The target was the DUF1289 domain-containing protein from Acetobacteraceae.

Target sequence: MAGMASPCIDICKYDEETGWCLGCGMTRKDKKHWKKEKERRPDIRSALPDRMVALAAAGHRIGKDAKRKKA

Starting nanobody, numbered sequentially along its chain: QVQLVESGGGSVQAGGSLRLSCVASGDTSSIIALGWFRQAPGKEREGVAALILIGRPTYYADSVKGRFTVSLDNAKNTVYLQMNSLKPEDTALYYCAAKVSYGYRWSEPVGYDYWGQGTQVTVSA

Computed backbone of the complex, before any changes:
Amino acid sequence: MAGMASPCIDICKYDEETGWCLGCGMTRKDKKHWKKEKERRPDIRSALPDRMVALAAAGHRIGKDAKRKKA
Amino acid sequence: QVQLVESGGGSVQAGGSLRLSCVASGDTSSIIALGWFRQAPGKEREGVAALILIGRPTYYADSVKGRFTVSLDNAKNTVYLQMNSLKPEDTALYYCAAKVSYGYRWSEPVGYDYWGQGTQVTVSA
């Protein structure tokens, strides 16, 4: 079975209130499960789009833009 | 256009509770976040709490975490702010606000497009 591409883009910034990664939407727990429990991958992936929209609505820079230095 | 009407303010003693309500009407489908702000005399308007409509995450100012809870009754187009363990420092005019554009943090008034008239909360020692 071909492996699913990871949603992780190596950004280590998380929203304090939700625990969601600003880069991909996964929590630290999700990232661990993605790596070690492949059967969870579809459920993890399906939750991410809404999380990313919510983070943007809260005013976060998301995705690749989450690494930009800004006051 | 969105109209917002707050209610539920009043006077309570320190340690008391109040629940504020904000009824939204008009073009509510455009709303991406609902926020509560407050302004005490001589101070700037500050963000208190917000709820993001998709996914329903909530955000709080550090000064109110653990004491205030924002929630939404989507069927009634009503957002609530439950305020427990009230302190004199919570005395302010409280505003409901609706965000329809992306940009600015949840706590920044400039990021909100529609505002209610405000409801007064007074907490006596």
């Amino acid at each position: 079975m071909a492996g699913m591409a990871s949603p992780c883009i190596d950004i280590c910034k998380y929203d304090e209130e939700t625990g969601w990664c600003l880069g991909c939407g996964m929590t630290r727990k999700d990232k661990k499960h993605w790596k070690k429990e492949k059967e969870r991958r579809p459920d993890i992936r399906s939750a991410l789009p809404d999380r990313m929209v919510a983070l943007a609505a809260a005013g976060h820079r998301i995705g690749k833009d989450a690494k930009r230095k800004k006051a | 256009q969105v109209q917002l009407v707050e209610s539920g303010g009043g006077s309570v003693q320190a340690g008391g509770s109040l629940r504020l309500s904000c009824v939204a009407s008009g073009d509510t489908s455009s709303i991406i976040a609902l926020g509560w702000f407050r302004q005490a005399p001589g101070k700037e308007r500050e963000g208190v709490a917000a709820l993001i409509l998709i996914g329903r995450p909530t955000y709080y100012a550090d000064s109110v975490k653990g004491r205030f809870t924002v929630s939404l009754d989507n069927a009634k187009n009503t957002v609530y702010l439950q305020m427990n363990s009230l302190k004199p420092e919570d005395t302010a005019l409280y505003y409901c606000a609706a965000k329809v554009s992306y940009g600015y943090r949840w706590s920044e008034p400039v990021g909100y497009d529609y505002w209610g008239q405000g409801t007064q909360v007074t907490v006596s020692a």

All structures and binding outcomes here were computed predictions rather than measurements.

## Candidate 1: Y59E and Y104E

As far as predicted binding went, Y59E with Y104E was strongly detrimental, and the starting design remained the baseline. Binder Y59, in CDR2, had hydrogen-bonded to target D15 and rested against D15, E17 and A58, whereas Y104, in CDR3, had only grazed the target. The candidate could not be placed reliably. A glutamate beside the acidic D15 and E17 would plausibly be repelled, though neither edit was tested alone.

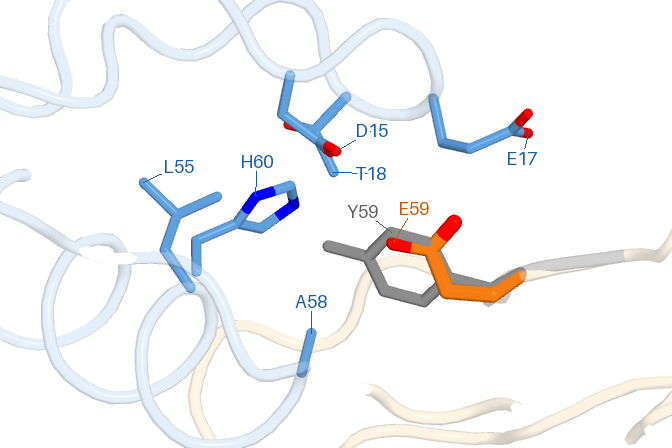
Y59E laid onto the baseline pose near target D15, E17 and A58, with the old side chain gray, the new one orange and target residues blue. Here and below, any dashes link polar atoms that lie close in one sampled model; the text counts only contacts that most of the models share.

## Candidate 2: I54V and R105Y

For I54V with R105Y, the predicted verdict was beneficial, and both edits entered the baseline. In CDR3, R105 had hydrogen-bonded to target H60; tyrosine instead lay against G59 and H60. In CDR2, the shorter V54 kept target D50 and V53 but lost A54. Since valine only gave up contact, the broad aromatic ring seemed the likelier source of the gain.

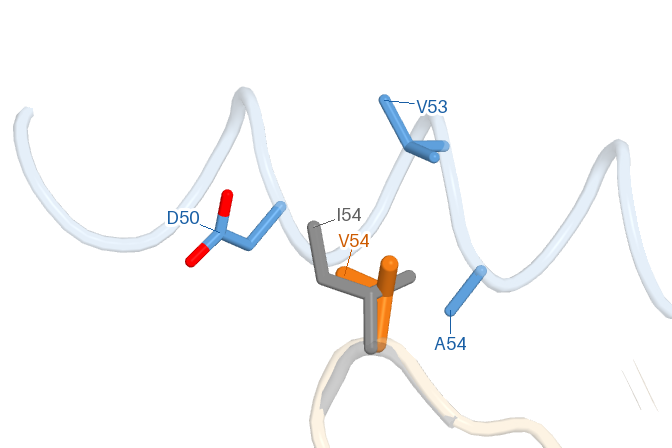
I54V beside target D50, V53 and A54.

## Candidate 3: V54I, G55L and V110E

Put simply, V54I, G55L and V110E were predicted to make the binder stick more tightly, and all were carried forward. Restoring isoleucine recovered the contact with target A54. Next door in CDR2, G55 had made no lasting contact, but leucine reached target W20, D50 and R51. A hydrophobic side chain can cover both a tryptophan ring and the carbon stems of charged residues, which may have helped. CDR3 position 110 had no stable contact before or after, so the interface suggested no role for V110E.

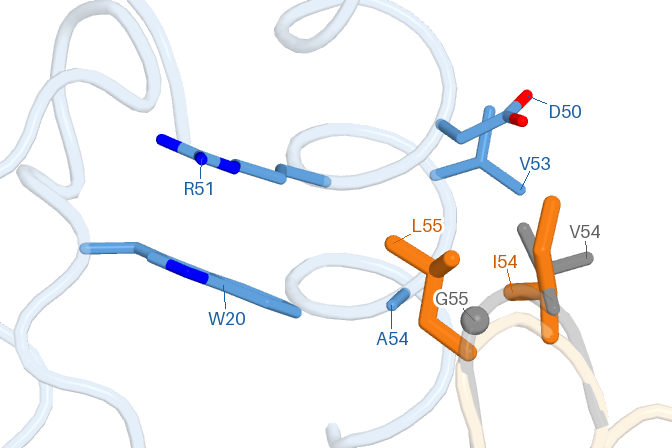
V54I and G55L among target W20, D50, R51, V53 and A54.

## Candidate 4: L55G and K99T

With L55G and K99T on the binder, predicted binding fell far below the baseline, and neither was kept. Glycine gave up the leucine's contacts with target W20, D50 and R51. In CDR3, threonine lost the faint touch of K99 on target A57, and binder Y105 also slipped off target H60. Removing the leucine was a likely cost, but K99T could have contributed.

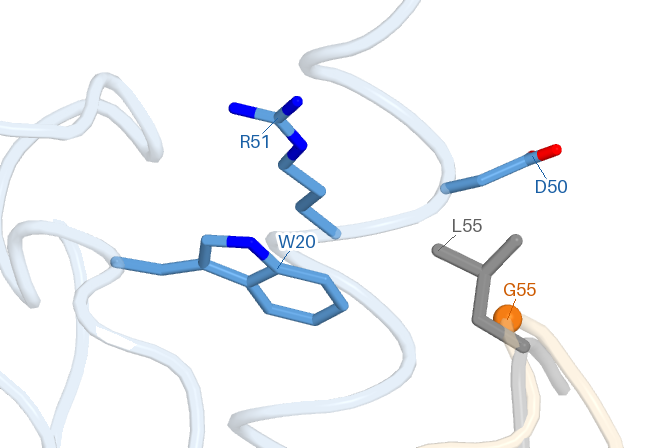
L55G opposite target W20, D50 and R51.

## Candidate 5: L55Q, Y102D and Y105G

It seemed that L55Q, Y102D and Y105G were highly unfavorable to modeled binding, so the baseline stood. Glutamine still met target W20 and D50 but missed R51. In CDR3, Y102 had covered target A56 and A57, while aspartate reached only A56. Binder G105 merely brushed A58 and G59 of the target. Losing both aromatic rings probably left too little surface in contact.

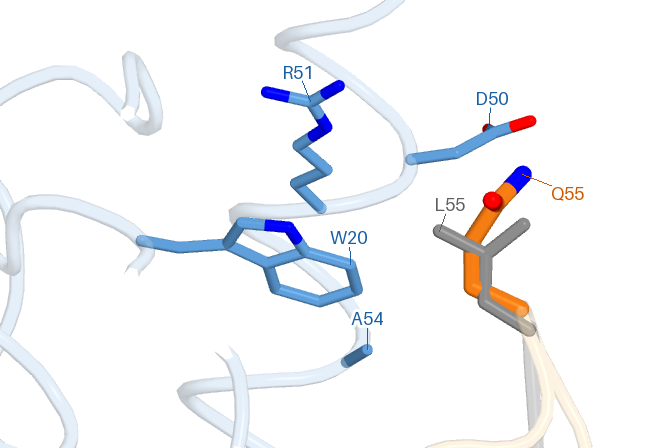
L55Q near target W20, D50, R51 and A54.

## Candidate 6: I52V and Y59K

In this binder, I52V with Y59K reduced predicted binding, and the pair was dropped. In CDR2, V52 touched the same target alanines as isoleucine: A54, A57 and A58. Binder K59 formed salt bridges with target D15 and E17 and a hydrogen bond to H60, but lost the tyrosine's packing against D15 and A58. Framework K65 also gained a salt bridge to target E16. Exposed charges must shed water to pair, so the new bridges may not have repaid the loss of nonpolar bulk.

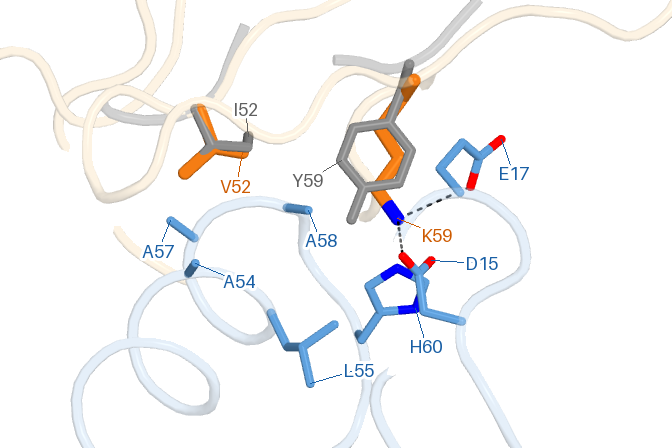
Y59K and I52V with target D15, E17, A54, A57, A58 and H60.

## Candidate 7: I52N, Y104L and Y105L

For predicted binding to the target, I52N, Y104L and Y105L were severely detrimental, and the baseline was unchanged. No trustworthy complex emerged, leaving only the old contacts to reason from. Binder I52 had sat on target A54, A57 and A58, whose methyl groups offer a polar asparagine no hydrogen-bond partners. The leucines also replaced the ring of Y105, which had lain on target G59 and H60, and that of the more peripheral Y104.

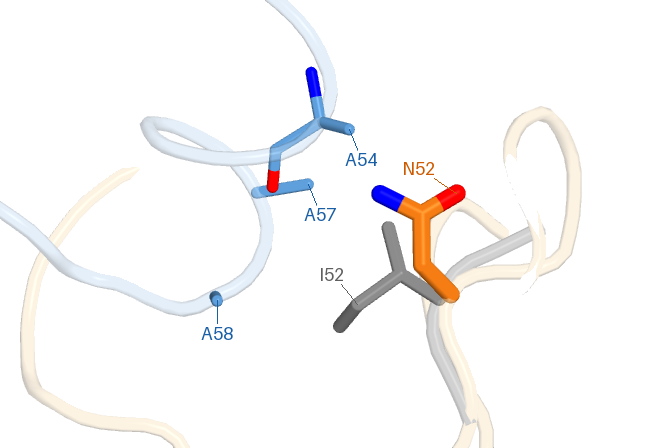
I52N laid onto the baseline pose near target A54, A57 and A58.

## Candidate 8: L55G and Y105R

The computed verdict on L55G with Y105R was strongly detrimental, and both were discarded. These edits restored starting residues. Glycine again left target W20, D50 and R51 uncovered, while arginine touched target G59 without recovering its original hydrogen bond to H60. Binder W106 also stopped packing against target A58. The result supported leucine and tyrosine as a pair, without separating their contributions.

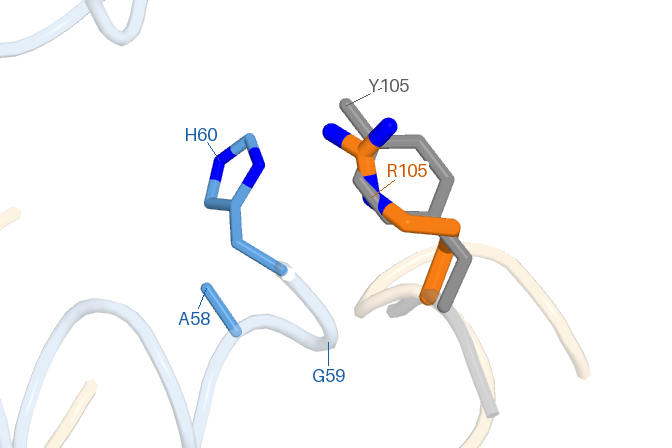
Y105R beside target A58, G59 and H60.

## Candidate 9: I32V and Y105I

In short, I32V with Y105I was predicted to loosen the binder's hold, so the baseline stayed. In CDR1, valine preserved the contact with target A57. Binder I105 kept target G59 but lost H60, and binder W106 lost its packing against target A58. A new hydrogen bond from binder K99 to the backbone of target A57 evidently did not compensate. A branched isoleucine may have fitted this stretch less well than a flat ring.

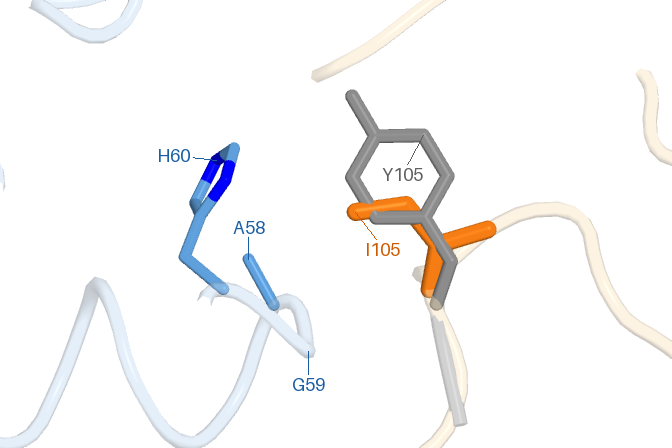
Y105I beside target A58, G59 and H60.

## Candidate 10: L55G and Y104P

With L55G and Y104P on the binder, computed binding was down against the baseline, and neither edit was retained. Proline skimmed target A58 and G59 much as tyrosine had, whereas glycine lost target W20, D50 and R51. The contacts therefore pointed to the missing leucine, although proline could also have altered CDR3 by restricting its backbone.

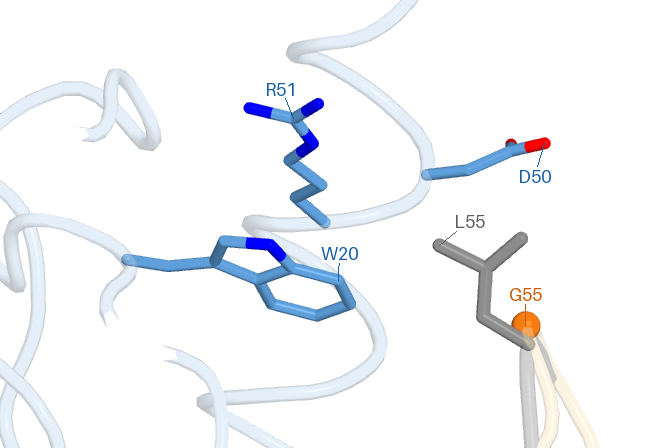
L55G facing target W20, D50 and R51.

## Candidate 11: I32V, I52F and Y59N

Placed in the baseline, I32V, I52F and Y59N appeared very unfavorable to predicted binding and were not adopted. The candidate's position on the target was uncertain. Phenylalanine may have been too bulky where I52 had met the target's alanines, and asparagine too short to span target D15, E17 and A58 as Y59 had. Any effect of trimming I32 beside target A57 could not be separated out.

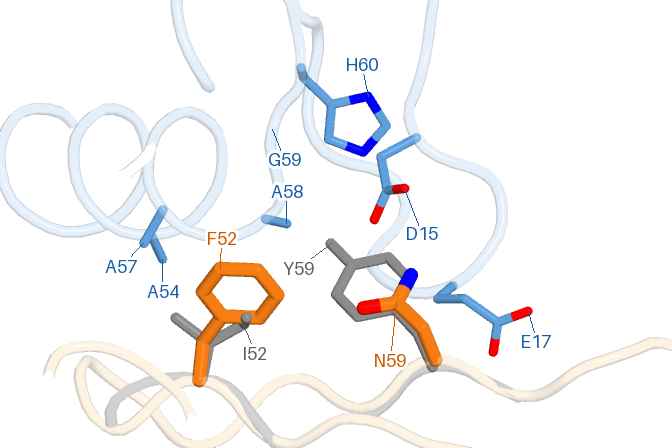
Y59N and I52F laid onto the baseline pose near target D15, E17, A54, A57 and A58.

## Candidate 12: I54M, Y105I and W106V

In this binder, I54M, Y105I and W106V sharply reduced expected binding, and the baseline held. Modeling gave no dependable arrangement. In CDR3, W106 had both packed against target A58 and shared a backbone-to-backbone hydrogen bond with it. Valine retains those backbone atoms, but the large ring may have helped position them. The other edits put at risk contacts with target D50, V53, A54, G59 and H60.

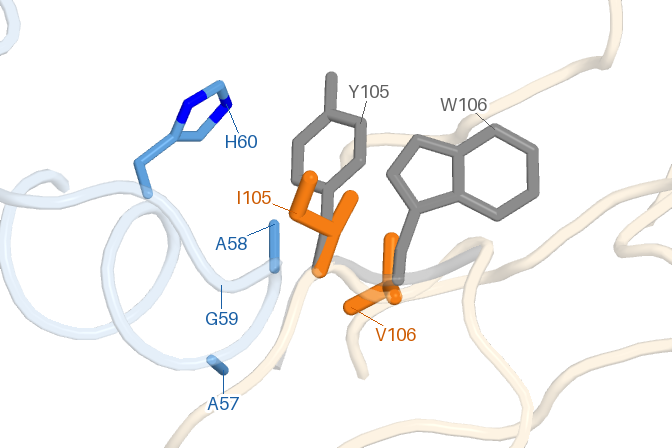
Y105I and W106V laid onto the baseline pose near target A57, A58, G59 and H60.

## Candidate 13: I54L, L55Q and Y102H

Put simply, I54L, L55Q and Y102H made the modeled binder stick less tightly, and none was kept. Binder L54 held target D50 and V53 but lost A54. Binder Q55 kept target W20 and D50 and added a hydrogen bond to D50, yet lost R51. Histidine preserved the tyrosine's contacts with target A56 and A57. Close nonpolar fit in CDR2 was perhaps worth more than an extra polar bond.

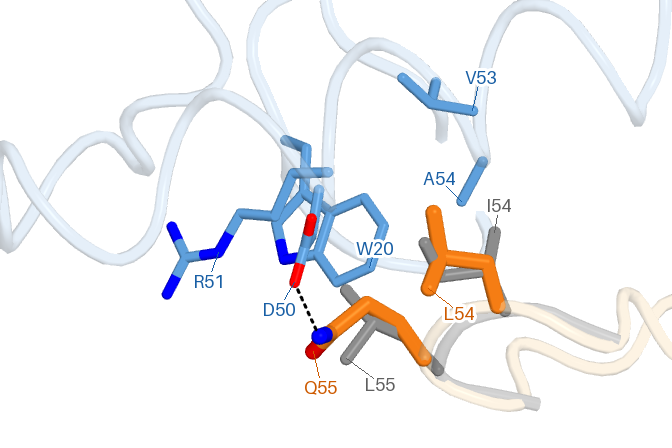
L55Q and I54L among target W20, D50, R51, V53 and A54.

## Candidate 14: I52E and T58L

As far as computed binding went, I52E with T58L was highly detrimental, leaving the baseline in place. No convincing binding geometry was found. Glutamate would have brought a charge onto target A54, A57 and A58, where burial without a partner is costly. T58, also in CDR2, had only glanced off target E17, making I52E the stronger suspect.

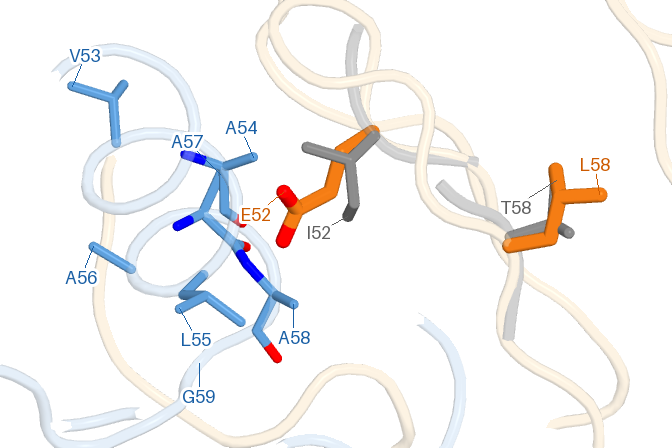
I52E and T58L laid onto the baseline pose along target V53 through G59.

## Candidate 15: I52W, I54M and W106Y

For I52W, I54M and W106Y, the predicted verdict was severely detrimental, and the edits were set aside. The complex was too uncertain to assign new contacts. Tryptophan may have crowded the target alanines beneath binder position 52. Flexible methionine also replaced the isoleucine on target D50, V53 and A54, and tyrosine offered target A58 a smaller ring, so the cause remained open.

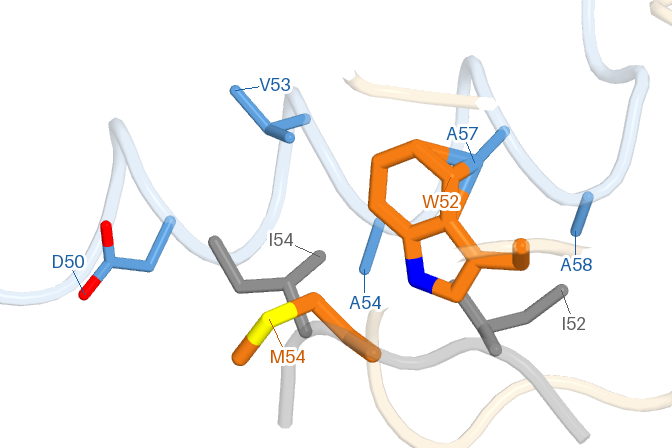
I52W and I54M with target D50, V53, A54, A57 and A58.

## Candidate 16: P57Y and Y102S

With P57Y and Y102S on the binder, predicted binding dropped far below the baseline, and neither was carried forward. In CDR2, P57 had nestled against target T18, W20 and A54; tyrosine, despite its size, touched only T18. Binder S102 kept target A56 but lost A57. Proline's compact, rigid ring probably suited its site, while serine likely lacked the reach of Y102.

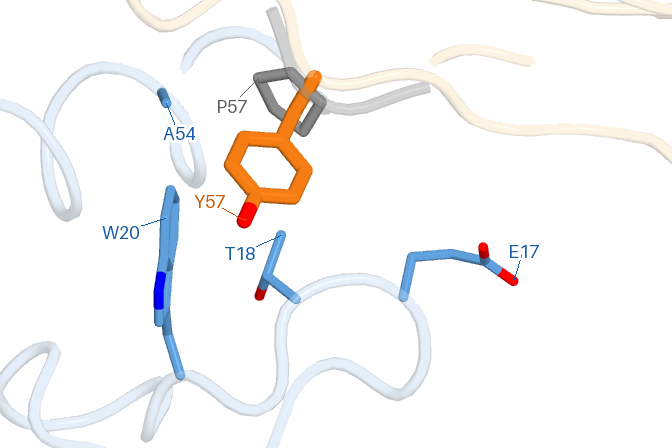
P57Y near target E17, T18, W20 and A54.

## What the target wanted

Candidate 3 was the best design overall, differing from the start by G55L, R105Y and V110E. Its predicted binding was far better than that of the starting design, and its interface was modeled with moderate confidence.

Final sequence: QVQLVESGGGSVQAGGSLRLSCVASGDTSSIIALGWFRQAPGKEREGVAALILILRPTYYADSVKGRFTVSLDNAKNTVYLQMNSLKPEDTALYYCAAKVSYGYYWSEPEGYDYWGQGTQVTVSA

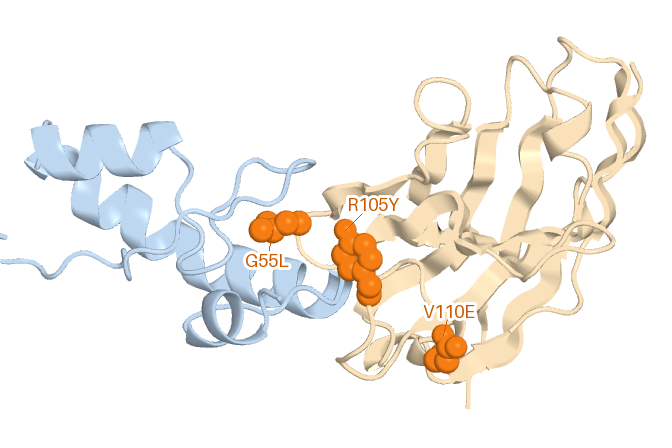
The whole final complex, with the target pale blue, the binder pale orange and side chains that differ from the start as orange spheres.

The predictions favored close nonpolar cover of the target's alanine-rich helix, supplied by binder I32, I52, I54 and an aromatic ring at 102. Binder L55 and P57 extended that cover to target W20. At the helix's end, they favored binder Y105 against target G59 and H60, and binder W106 against target A58 with its backbone hydrogen bond. The target's acidic loop was met by binder Y59, hydrogen-bonded to D15, and binder K65, paired with E17.

The predictions argued against polar, charged or aromatic residues at binder position 52, glycine or glutamine at 55, and small side chains at 102. Candidates replacing P57, Y59, Y105 or W106 also fared worse, as did those that traded the best design's packing for extra polar bonds. Because every candidate combined edits, these preferences remained inferences about individual positions.